# Tuning an antibody Fv against Immunity protein 8

The target is Immunity protein 8 from Bacillales, or possibly one domain of it: MLVIKALTNIHEDWGESFEDFCIYYQLDVGLEGVEGASDMFSFEVISPARLNNVIEDIEIGRGYLIMKDYDQNKVEQTVKRLVEMSREEDLDDALKNLSKYFRWDMDN

The starting Fv, numbered sequentially along each chain: VH: QVQLQESGPGLVKPSETLSLTCTVSGFSIDTAIIHWVRQAPGKGLEWLGVINNEENIHYNTPFTSRLTISVDTSKNQFSLKLSSVTAADTAVYYCARNLDSSLGHWGQGTLVTVSS VL: EIVLTQSPDFQSVTPKEKVTITCRASQSVINYLHWYQQKPDQSPKLLIKHASELMSGIPSRFSGSGSGTDFTLTINSLEAEDAATYYCQQSFSRLSTFGQGTKLEIK

The predicted pose of the binder on its target:
């Protein structure tokens, strides 16, 4: 069963207003009860104002959680829900599901 | 014009609580991000903490048990409270507005002396 | 905690000379490194943000460079009004820190 091993706030980038932010996260997931083996994903929690400044033309949106006001508890709850929704009997299938939302470091 | 002004008691007795306010103008306090920094006489700058919003406040490690930073938008004021003060807490206290993670605008500072 | 170490602690400099101040971080701060000038009895003033971005109103003789762990503040032709203490600050960590300061005096 796929579970969160760690959810780490790597860096917080705040603008002049707290409506302007980008918070960088690392997500480590793995099988429940199995230590020393995990897969690493990354994503950004980004405000609409910041997103408008970083988009050049068209953006798919993978790897972004978009929030008007930063709330760490809502981030944690949302990540937990997405990990639970991504679960499959086959681990590789579960990880492929999760990669629809978050950027997978093992992606070649 | 962006302005920040610190105010406080000037003198505080040991073991009591130091209370400061930072009054802001020239920008919306409702969305402002404010840092607190202090400087002991003849010493360098020491970062105390930041209030990014009411849900996201960070304190420097030595101060986590004694320091409270808050905002009162109805008064256009940010506040700092530091409990159980000693002579080591004697310093000029500054508030400063965040500018892309740097400290873009600083108040003039207010000296707080901790003395019996 | 990310420790910032400045060099030198103190320097006495002749006007018109080039001055270089360094800031070394104990771990990478990418470009989240900022420089401040503090004159006696004044509040600090932001000179440069994000390692190299010169703030509006700051003379062009000031410049910054570096990334990761090693950063430099340069004053290309020192002027008398540049006598001050200079601090670096990192904002990569949620717990920001300052360097110990570098005091410049003019001969």
């Amino acid at each position: 069963m796929l579970v969160i091993k760690a959810l780490t706030n790597i860096h917080e980038d705040w603008g002049e207003s707290f409506e302007d932010f980008c918070i960088y996260y690392q997500l480590d997931v793995g099988l429940e009860g199995v230590e020393g083996a995990s897969d690493m994903f990354s994503f950004e929690v980004i405000s609409p104002a910041r997103l408008n400044n970083v988009i050049e033309d068209i953006e798919i949106g993978r790897g972004y959680l978009i929030m008007k006001d930063y709330d760490q508890n809502k981030v944690e709850q949302t990540v937990k829900r997405l990990v639970e929704m991504s679960r499959e009997e086959d681990l590789d299938d579960a990880l492929k599901n999760l990669s629809k939302y978050f950027r997978w470091d093992m992606d070649n | 014009q962006v302005q920040l002004q610190e105010s406080g008691p000037g003198l505080v007795k040991p073991s009591e609580t130091l209370s400061l306010t930072c009054t802001v103008s020239g920008f919306s306090i409702d969305t402002a991000i404010i840092h607190w920094v202090r400087q002991a006489p003849g010493k360098g700058l020491e970062w105390l903490g930041v209030i990014n919003n009411e849900e996201n406040i960070h304190y420097n490690t030595p101060f986590t048990s004694r320091l409270t930073i808050s905002v009162d938008t109805s008064k256009n004021q940010f506040s700092l409270k530091l409990s159980s003060v000693t002579a080591a807490d004697t310093a000029v206290y500054y508030c400063a507005r965040n500018l892309d993670s740097s400290l873009g605008h600083w108040g003039q500072g207010t000296l707080v002396t901790v003395s019996s | 905690e990310i420790v910032l170490t400045q060099s030198p602690d103190f320097q006495s400099v002749t006007p018109k000379e080039k001055v270089t101040i360094t800031c070394r971080a104990s771990q990478s701060v990418i470009n989240y490194l900022h420089w401040y000038q503090q004159k006696p009895d004044q509040s600090p003033k932001l000179l440069i943000k994000h390692a190299s971005e010169l703030m509006s109103g700051i003379p062009s003789r000031f410049s910054g460079s570096g990334s990761g762990t090693d950063f430099t503040l340069t004053i290309n032709s020192l002027e008398a009004e540049d006598a001050a203490t200079y601090y670096c600050q990192q904002s990569f960590s949620r717990l920001s820190t300052f360097g110990q300061g570098t005091k410049l005096e003019i001969k």

All structures and binding changes here are computational predictions, not experimental observations.

## 1. Heavy-chain N53->V and D100->N

Heavy-chain N53 in CDR-H2 rests against target F18, while D100 in CDR-H3 only grazes target W14, G15 and E16. Predicted affinity after N53->V and D100->N: greatly reduced from the starting design. The mutant has no reliable bound structure, so contacts cannot explain the loss.

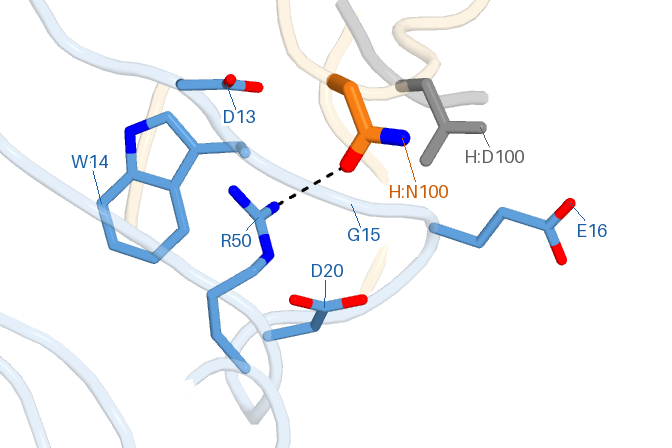
Heavy-chain D100->N near target W14, G15 and E16, with the old side chain gray, the new one orange and target residues blue. In every panel, a dashed line is a polar contact in that particular model; some don't hold up in repeat predictions, and the text doesn't count them.

## 2. Heavy-chain L99->Q and S101->L

In heavy-chain CDR-H3, L99 leans on target E16, and S101 makes a backbone-to-backbone hydrogen bond with target W14. Basically, L99->Q with S101->L pushes predicted binding sharply downward. How the mutant would dock is uncertain, and either substitution could be responsible.

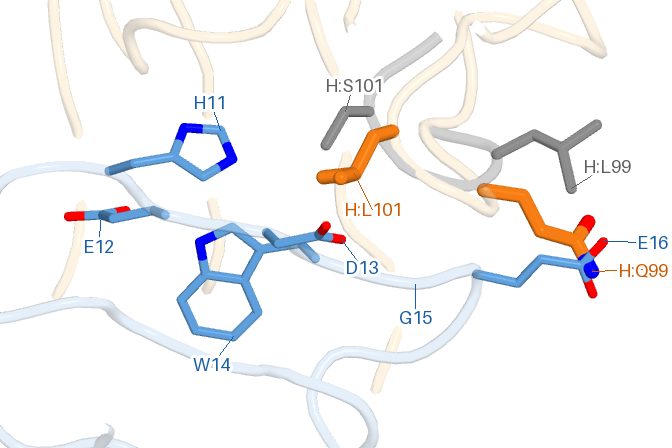
Heavy-chain L99->Q and S101->L beside the target stretch from H11 to E16.

## 3. Heavy-chain I33->L and N98->S

Heavy-chain I33 in CDR-H1 contacts target W14, S17 and F18, and N98 in CDR-H3 hydrogen-bonds to the target backbone at W14 and G15. Predicted affinity class for I33->L with N98->S: severely compromised.

Leucine keeps the same neighbors, but serine only brushes target G15 and E16, probably being too short for the old bonds. Heavy-chain T31 loses its hydrogen bond to target S17, and heavy-chain S101 its bond to target W14. Heavy-chain D100 also ends up near the like charge of target E16.

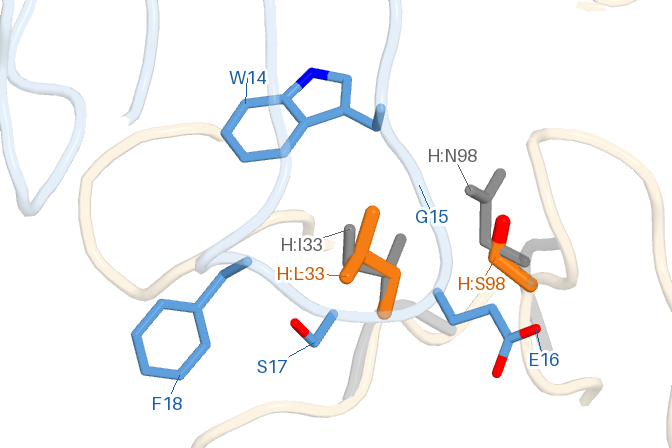
Heavy-chain I33->L and N98->S with target residues W14 through F18.

## 4. Heavy-chain N52->W and R97->H

Heavy-chain N52 in CDR-H2 lies against target W14, and R97 in CDR-H3 just reaches target E16. Given N52->W and R97->H, the mutant is expected to fall far short of the running best in binding. No dependable complex emerges. Tryptophan may crowd target W14, but its effect cannot be separated from losing the arginine.

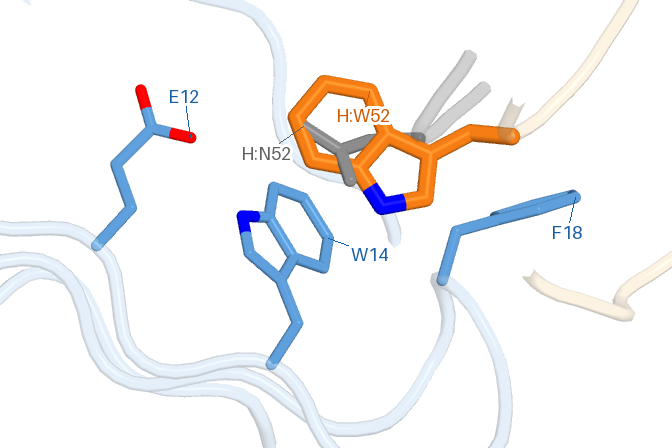
Heavy-chain N52->W near target E12, W14 and F18.

## 5. Heavy-chain N53->P and light-chain R94->L

Heavy-chain N53 touches target F18, while light-chain R94 in CDR-L3 lies along target N9 and E12. Predicted affinity after N53->P and R94->L: much lower. The binding geometry is too uncertain to show why. Proline could distort CDR-H2, and leucine removes a positive charge beside a target glutamate.

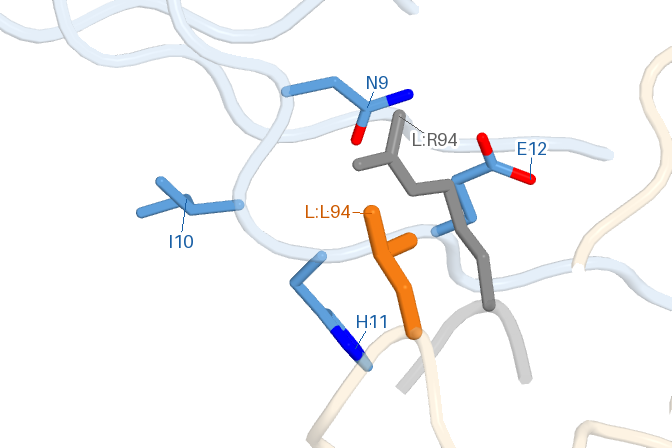
Light-chain R94->L beside target residues N9 through E12.

## 6. Heavy-chain S101->M

Heavy-chain S101 holds target W14 through a backbone hydrogen bond alone. Basically, S101->M pushes predicted binding upward.

Methionine keeps that bond and adds packing against target E12, D13 and W14. Its long, flexible side chain probably covers a part of the strand that serine cannot reach. This mutant becomes the running best, and M101 is carried forward.

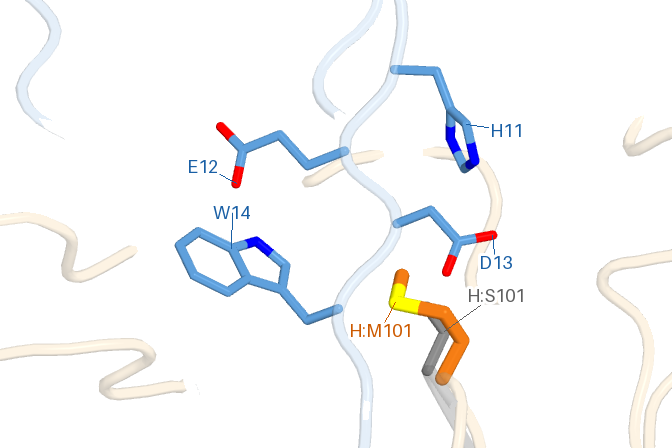
Heavy-chain S101->M alongside target H11, E12, D13 and W14.

## 7. Heavy-chain N53->R and light-chain Y32->F

Heavy-chain N53 sits against target F18. Light-chain Y32 in CDR-L1 both packs against and hydrogen-bonds to target H11 and D13. Predicted affinity class for N53->R with Y32->F: heavily compromised. With no trustworthy structure, the arginine's bulk and the missing tyrosine hydroxyl are both possible causes.

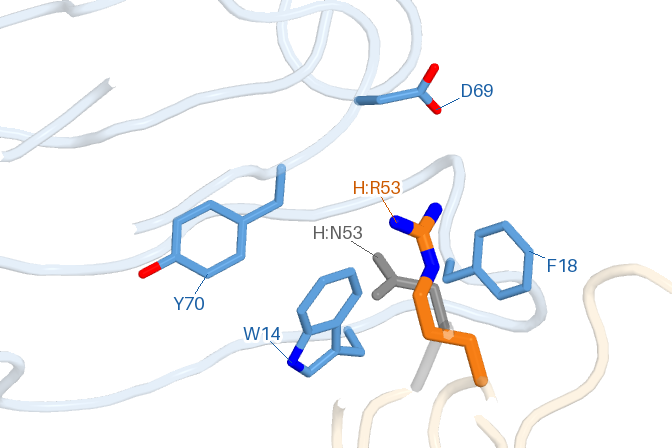
Heavy-chain N53->R near target W14, F18, D69 and Y70.

## 8. Heavy-chain D30->V and N53->W

Heavy-chain D30 in CDR-H1 skims target F18, the residue that heavy-chain N53 rests on. Given D30->V and N53->W, the mutant is expected to bind far more weakly than the running best.

Its placement on the target is unresolved. Valine, proline, arginine and tryptophan at heavy-chain 53 all accompany large losses, which suggests that asparagine matters there, though each comes with a second substitution.

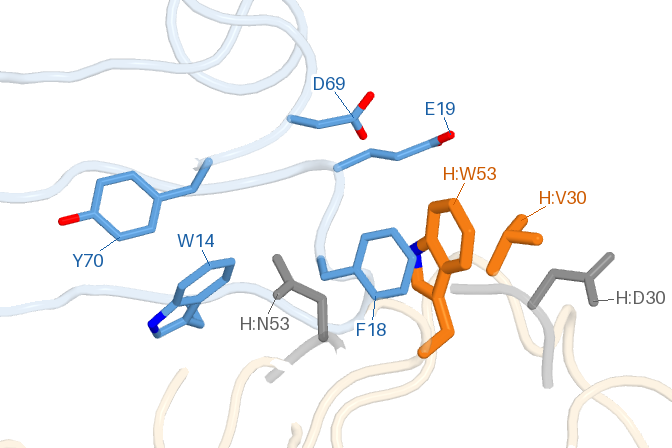
Heavy-chain D30->V and N53->W near target W14, F18, E19 and Y70.

## 9. Heavy-chain N52->F

Heavy-chain N52 contacts target W14. Predicted affinity after N52->F: reduced.

Phenylalanine reaches target W14 and F18, and salt bridges appear from heavy-chain R97 to target E16 and from light-chain R94 to target E12. However, heavy-chain N56 leaves target Y70, and heavy-chain H58 loses its hydrogen bond and packing with target E12. The ring seems to fit only at the expense of its CDR-H2 neighbors.

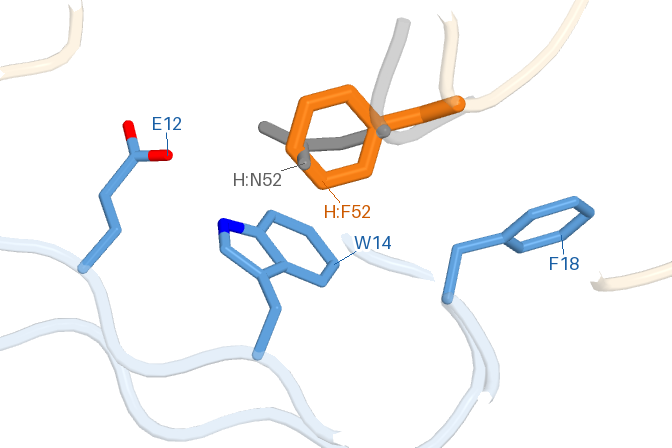
Heavy-chain N52->F with target E12, W14 and F18.

## 10. Heavy-chain N52->I and N98->H

Heavy-chain N52 touches target W14, and heavy-chain N98 bonds to the target backbone at W14 and G15. Basically, N52->I with N98->H moves predicted binding upward, and both join M101 in the running best.

Isoleucine contacts target W14 and F18, while histidine preserves the backbone bonds and adds packing on target W14. The salt bridges seen with N52->F appear again. The packing by heavy-chain N56 and H58 is lost again too, but H58 keeps its hydrogen bond to target E12. A compact hydrophobe may suit this space better than a ring, although neither substitution can be credited alone.

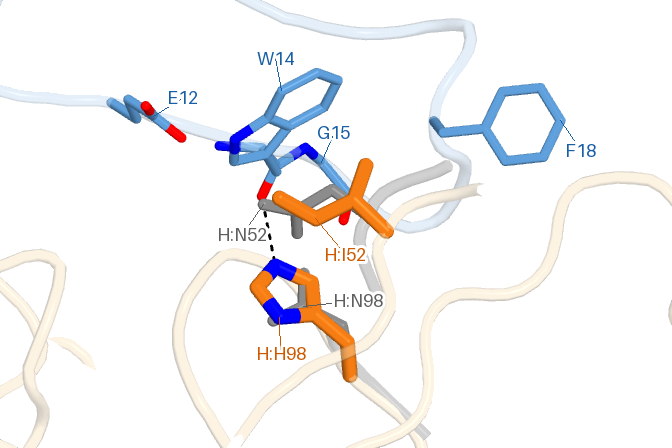
Heavy-chain N52->I and N98->H around target W14, G15 and F18.

## 11. Heavy-chain I52->L and light-chain Y32->F

Heavy-chain I52 spans target W14 and F18, and light-chain Y32 hydrogen-bonds to target H11 and D13. Predicted affinity class for I52->L with Y32->F: compromised.

Leucine retains only target W14. Phenylalanine still touches target H11 but, lacking a hydroxyl, gives up the hydrogen bonds and no longer contacts target D13. Either loss could account for the decline.

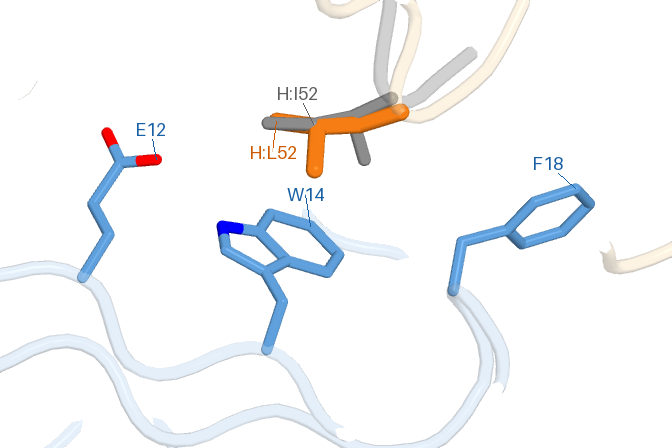
Heavy-chain I52->L next to target E12, W14 and F18.

## 12. Heavy-chain T31->V and H98->Y

Heavy-chain T31 in CDR-H1 touches target F18 and E19 and shares a backbone hydrogen bond with F18. Heavy-chain H98 bonds to the target backbone at W14 and G15. Given T31->V and H98->Y, binding is expected to fall far below the running best.

Valine keeps threonine's contacts and adds target S17. Tyrosine lies against target W14 and G15 without the hydrogen bonds, making it the likelier culprit. Target E12 also loses its hydrogen bond from heavy-chain H58 and its packing with light-chain R94.

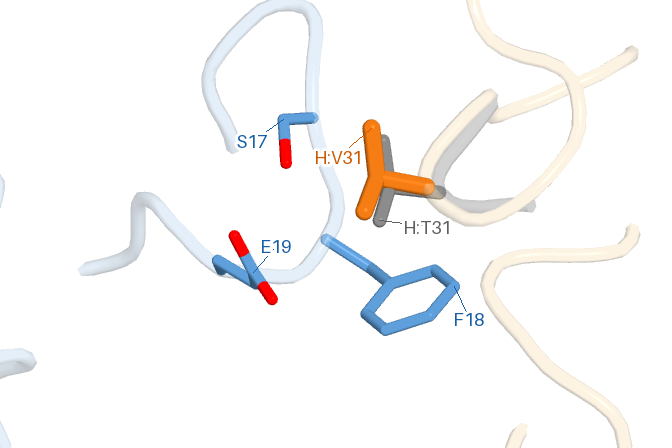
Heavy-chain T31->V beside target S17, F18 and E19.

## 13. Heavy-chain I33->L and D100->I

Heavy-chain I33 contacts target W14, S17 and F18, and heavy-chain D100 now hydrogen-bonds to the backbone of target E16. Predicted affinity after I33->L and D100->I: reduced.

Leucine keeps the same partners, but isoleucine's side chain cannot replace the aspartate's bond and hardly meets the target. Heavy-chain H98 loses its bond to target G15, and light-chain R94 its salt bridge to target E12. A loosened polar network is a plausible cause, though leucine may contribute.

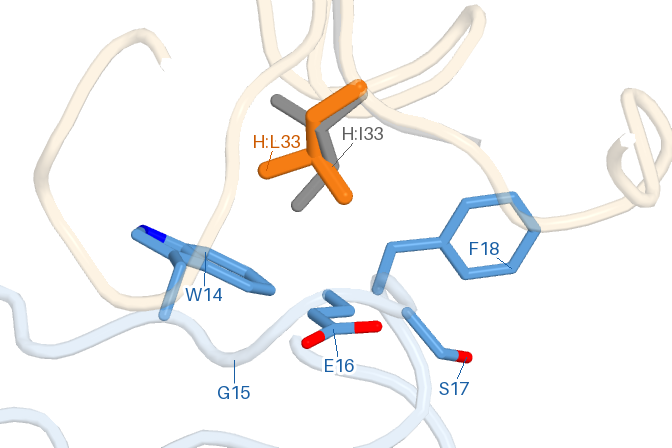
Heavy-chain I33->L near target W14, S17 and F18.

## 14. Heavy-chain R97->H and M101->Y

Heavy-chain R97 forms a salt bridge with target E16, and heavy-chain M101 runs along target E12 to W14. Basically, R97->H with M101->Y drives predicted binding steeply downward. There is no credible complex to inspect. A mostly neutral histidine would probably give up the salt bridge, and a rigid tyrosine may not fit where methionine does.

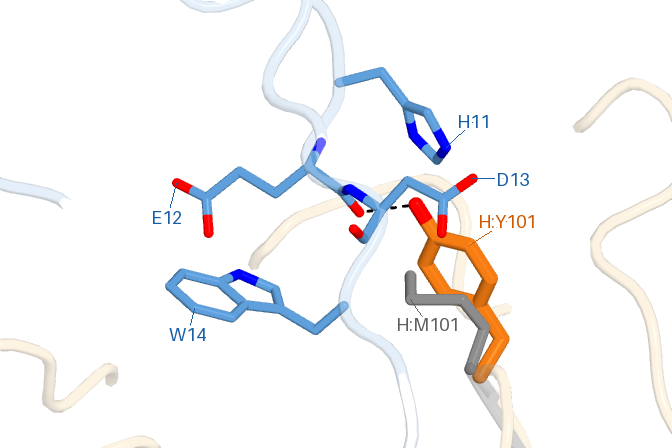
Heavy-chain M101->Y alongside target residues H11 through W14.

## 15. Light-chain R94->H

Light-chain R94 touches target N9 and E12 and forms a salt bridge with the latter. Predicted affinity class for R94->H: essentially unaltered.

Histidine keeps only the packing against target E12, so this salt bridge appears to add little, perhaps because water competes for the charges. The running best keeps R94.

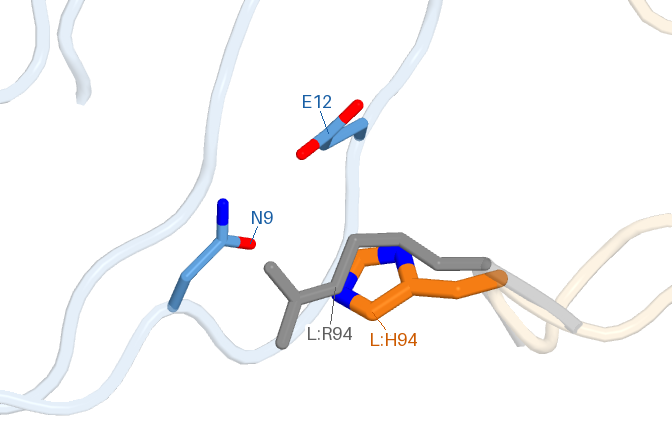
Light-chain R94->H with target N9 and E12.

## 16. Heavy-chain E55->R and H58->R

In heavy-chain CDR-H2, E55 has no lasting target contact, and H58 hydrogen-bonds to target E12. Given E55->R and H58->R, the mutant is expected to surpass the running best in binding, and both substitutions are kept.

Heavy-chain R55 lies against target D71 and forms a salt bridge with it, while heavy-chain R58 forms one with target E12. Heavy-chain N56 gains a hydrogen bond to the backbone of target Y70. Better charge matching with this acidic surface is the likely reason, though each arginine's share is unknown.

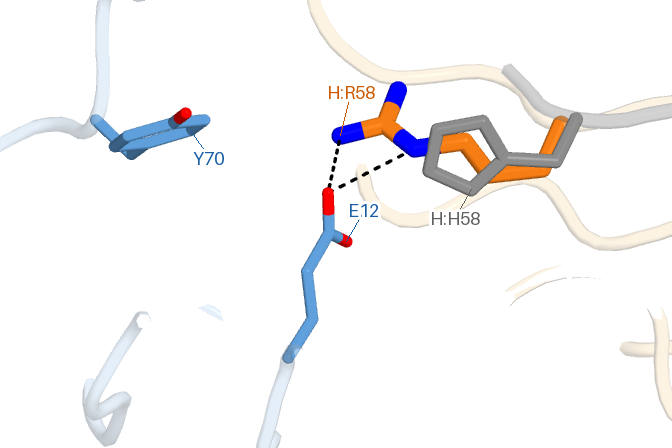
Heavy-chain H58->R near target E12 and Y70.

## What this target wants from a binder

The overall best carries heavy-chain N52->I, E55->R, H58->R, N98->H and S101->M. Its interface is modelled with confidence, and it is predicted to bind far better than the start.

Its sequence: VH: QVQLQESGPGLVKPSETLSLTCTVSGFSIDTAIIHWVRQAPGKGLEWLGVIINERNIRYNTPFTSRLTISVDTSKNQFSLKLSSVTAADTAVYYCARHLDMSLGHWGQGTLVTVSS VL: EIVLTQSPDFQSVTPKEKVTITCRASQSVINYLHWYQQKPDQSPKLLIKHASELMSGIPSRFSGSGSGTDFTLTINSLEAEDAATYYCQQSFSRLSTFGQGTKLEIK

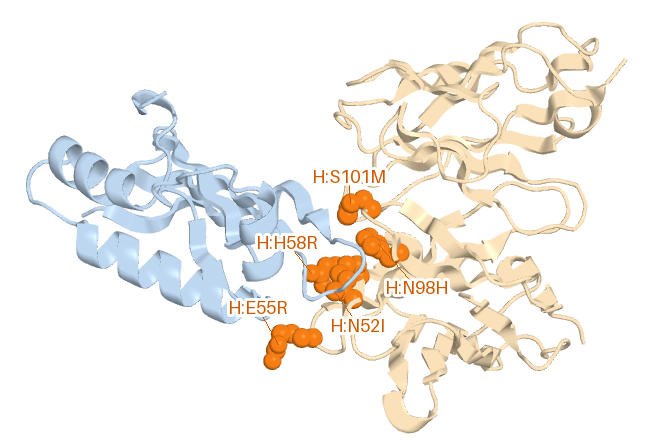
The final complex, with the target pale blue, the binder pale orange and side chains that differ from the start as orange spheres.

The predictions favor moderately sized hydrophobes around target W14 and F18: isoleucine at heavy-chain 33 and 52, and flexible methionine at 101. They also favor hydrogen bonds to the target backbone from heavy-chain T31, H98 and D100, and to target H11 and D13 from light-chain Y32. Arginines at heavy-chain 55, 58 and 97 complement target D71, E12 and E16, respectively, whereas light-chain 94 tolerates histidine.

They disfavor phenylalanine at heavy-chain 52. On the weaker evidence of paired substitutions, they also argue against tryptophan there, replacing heavy-chain N53 or R97, and side chains at heavy-chain 98 that miss the backbone bonds to target W14 and G15.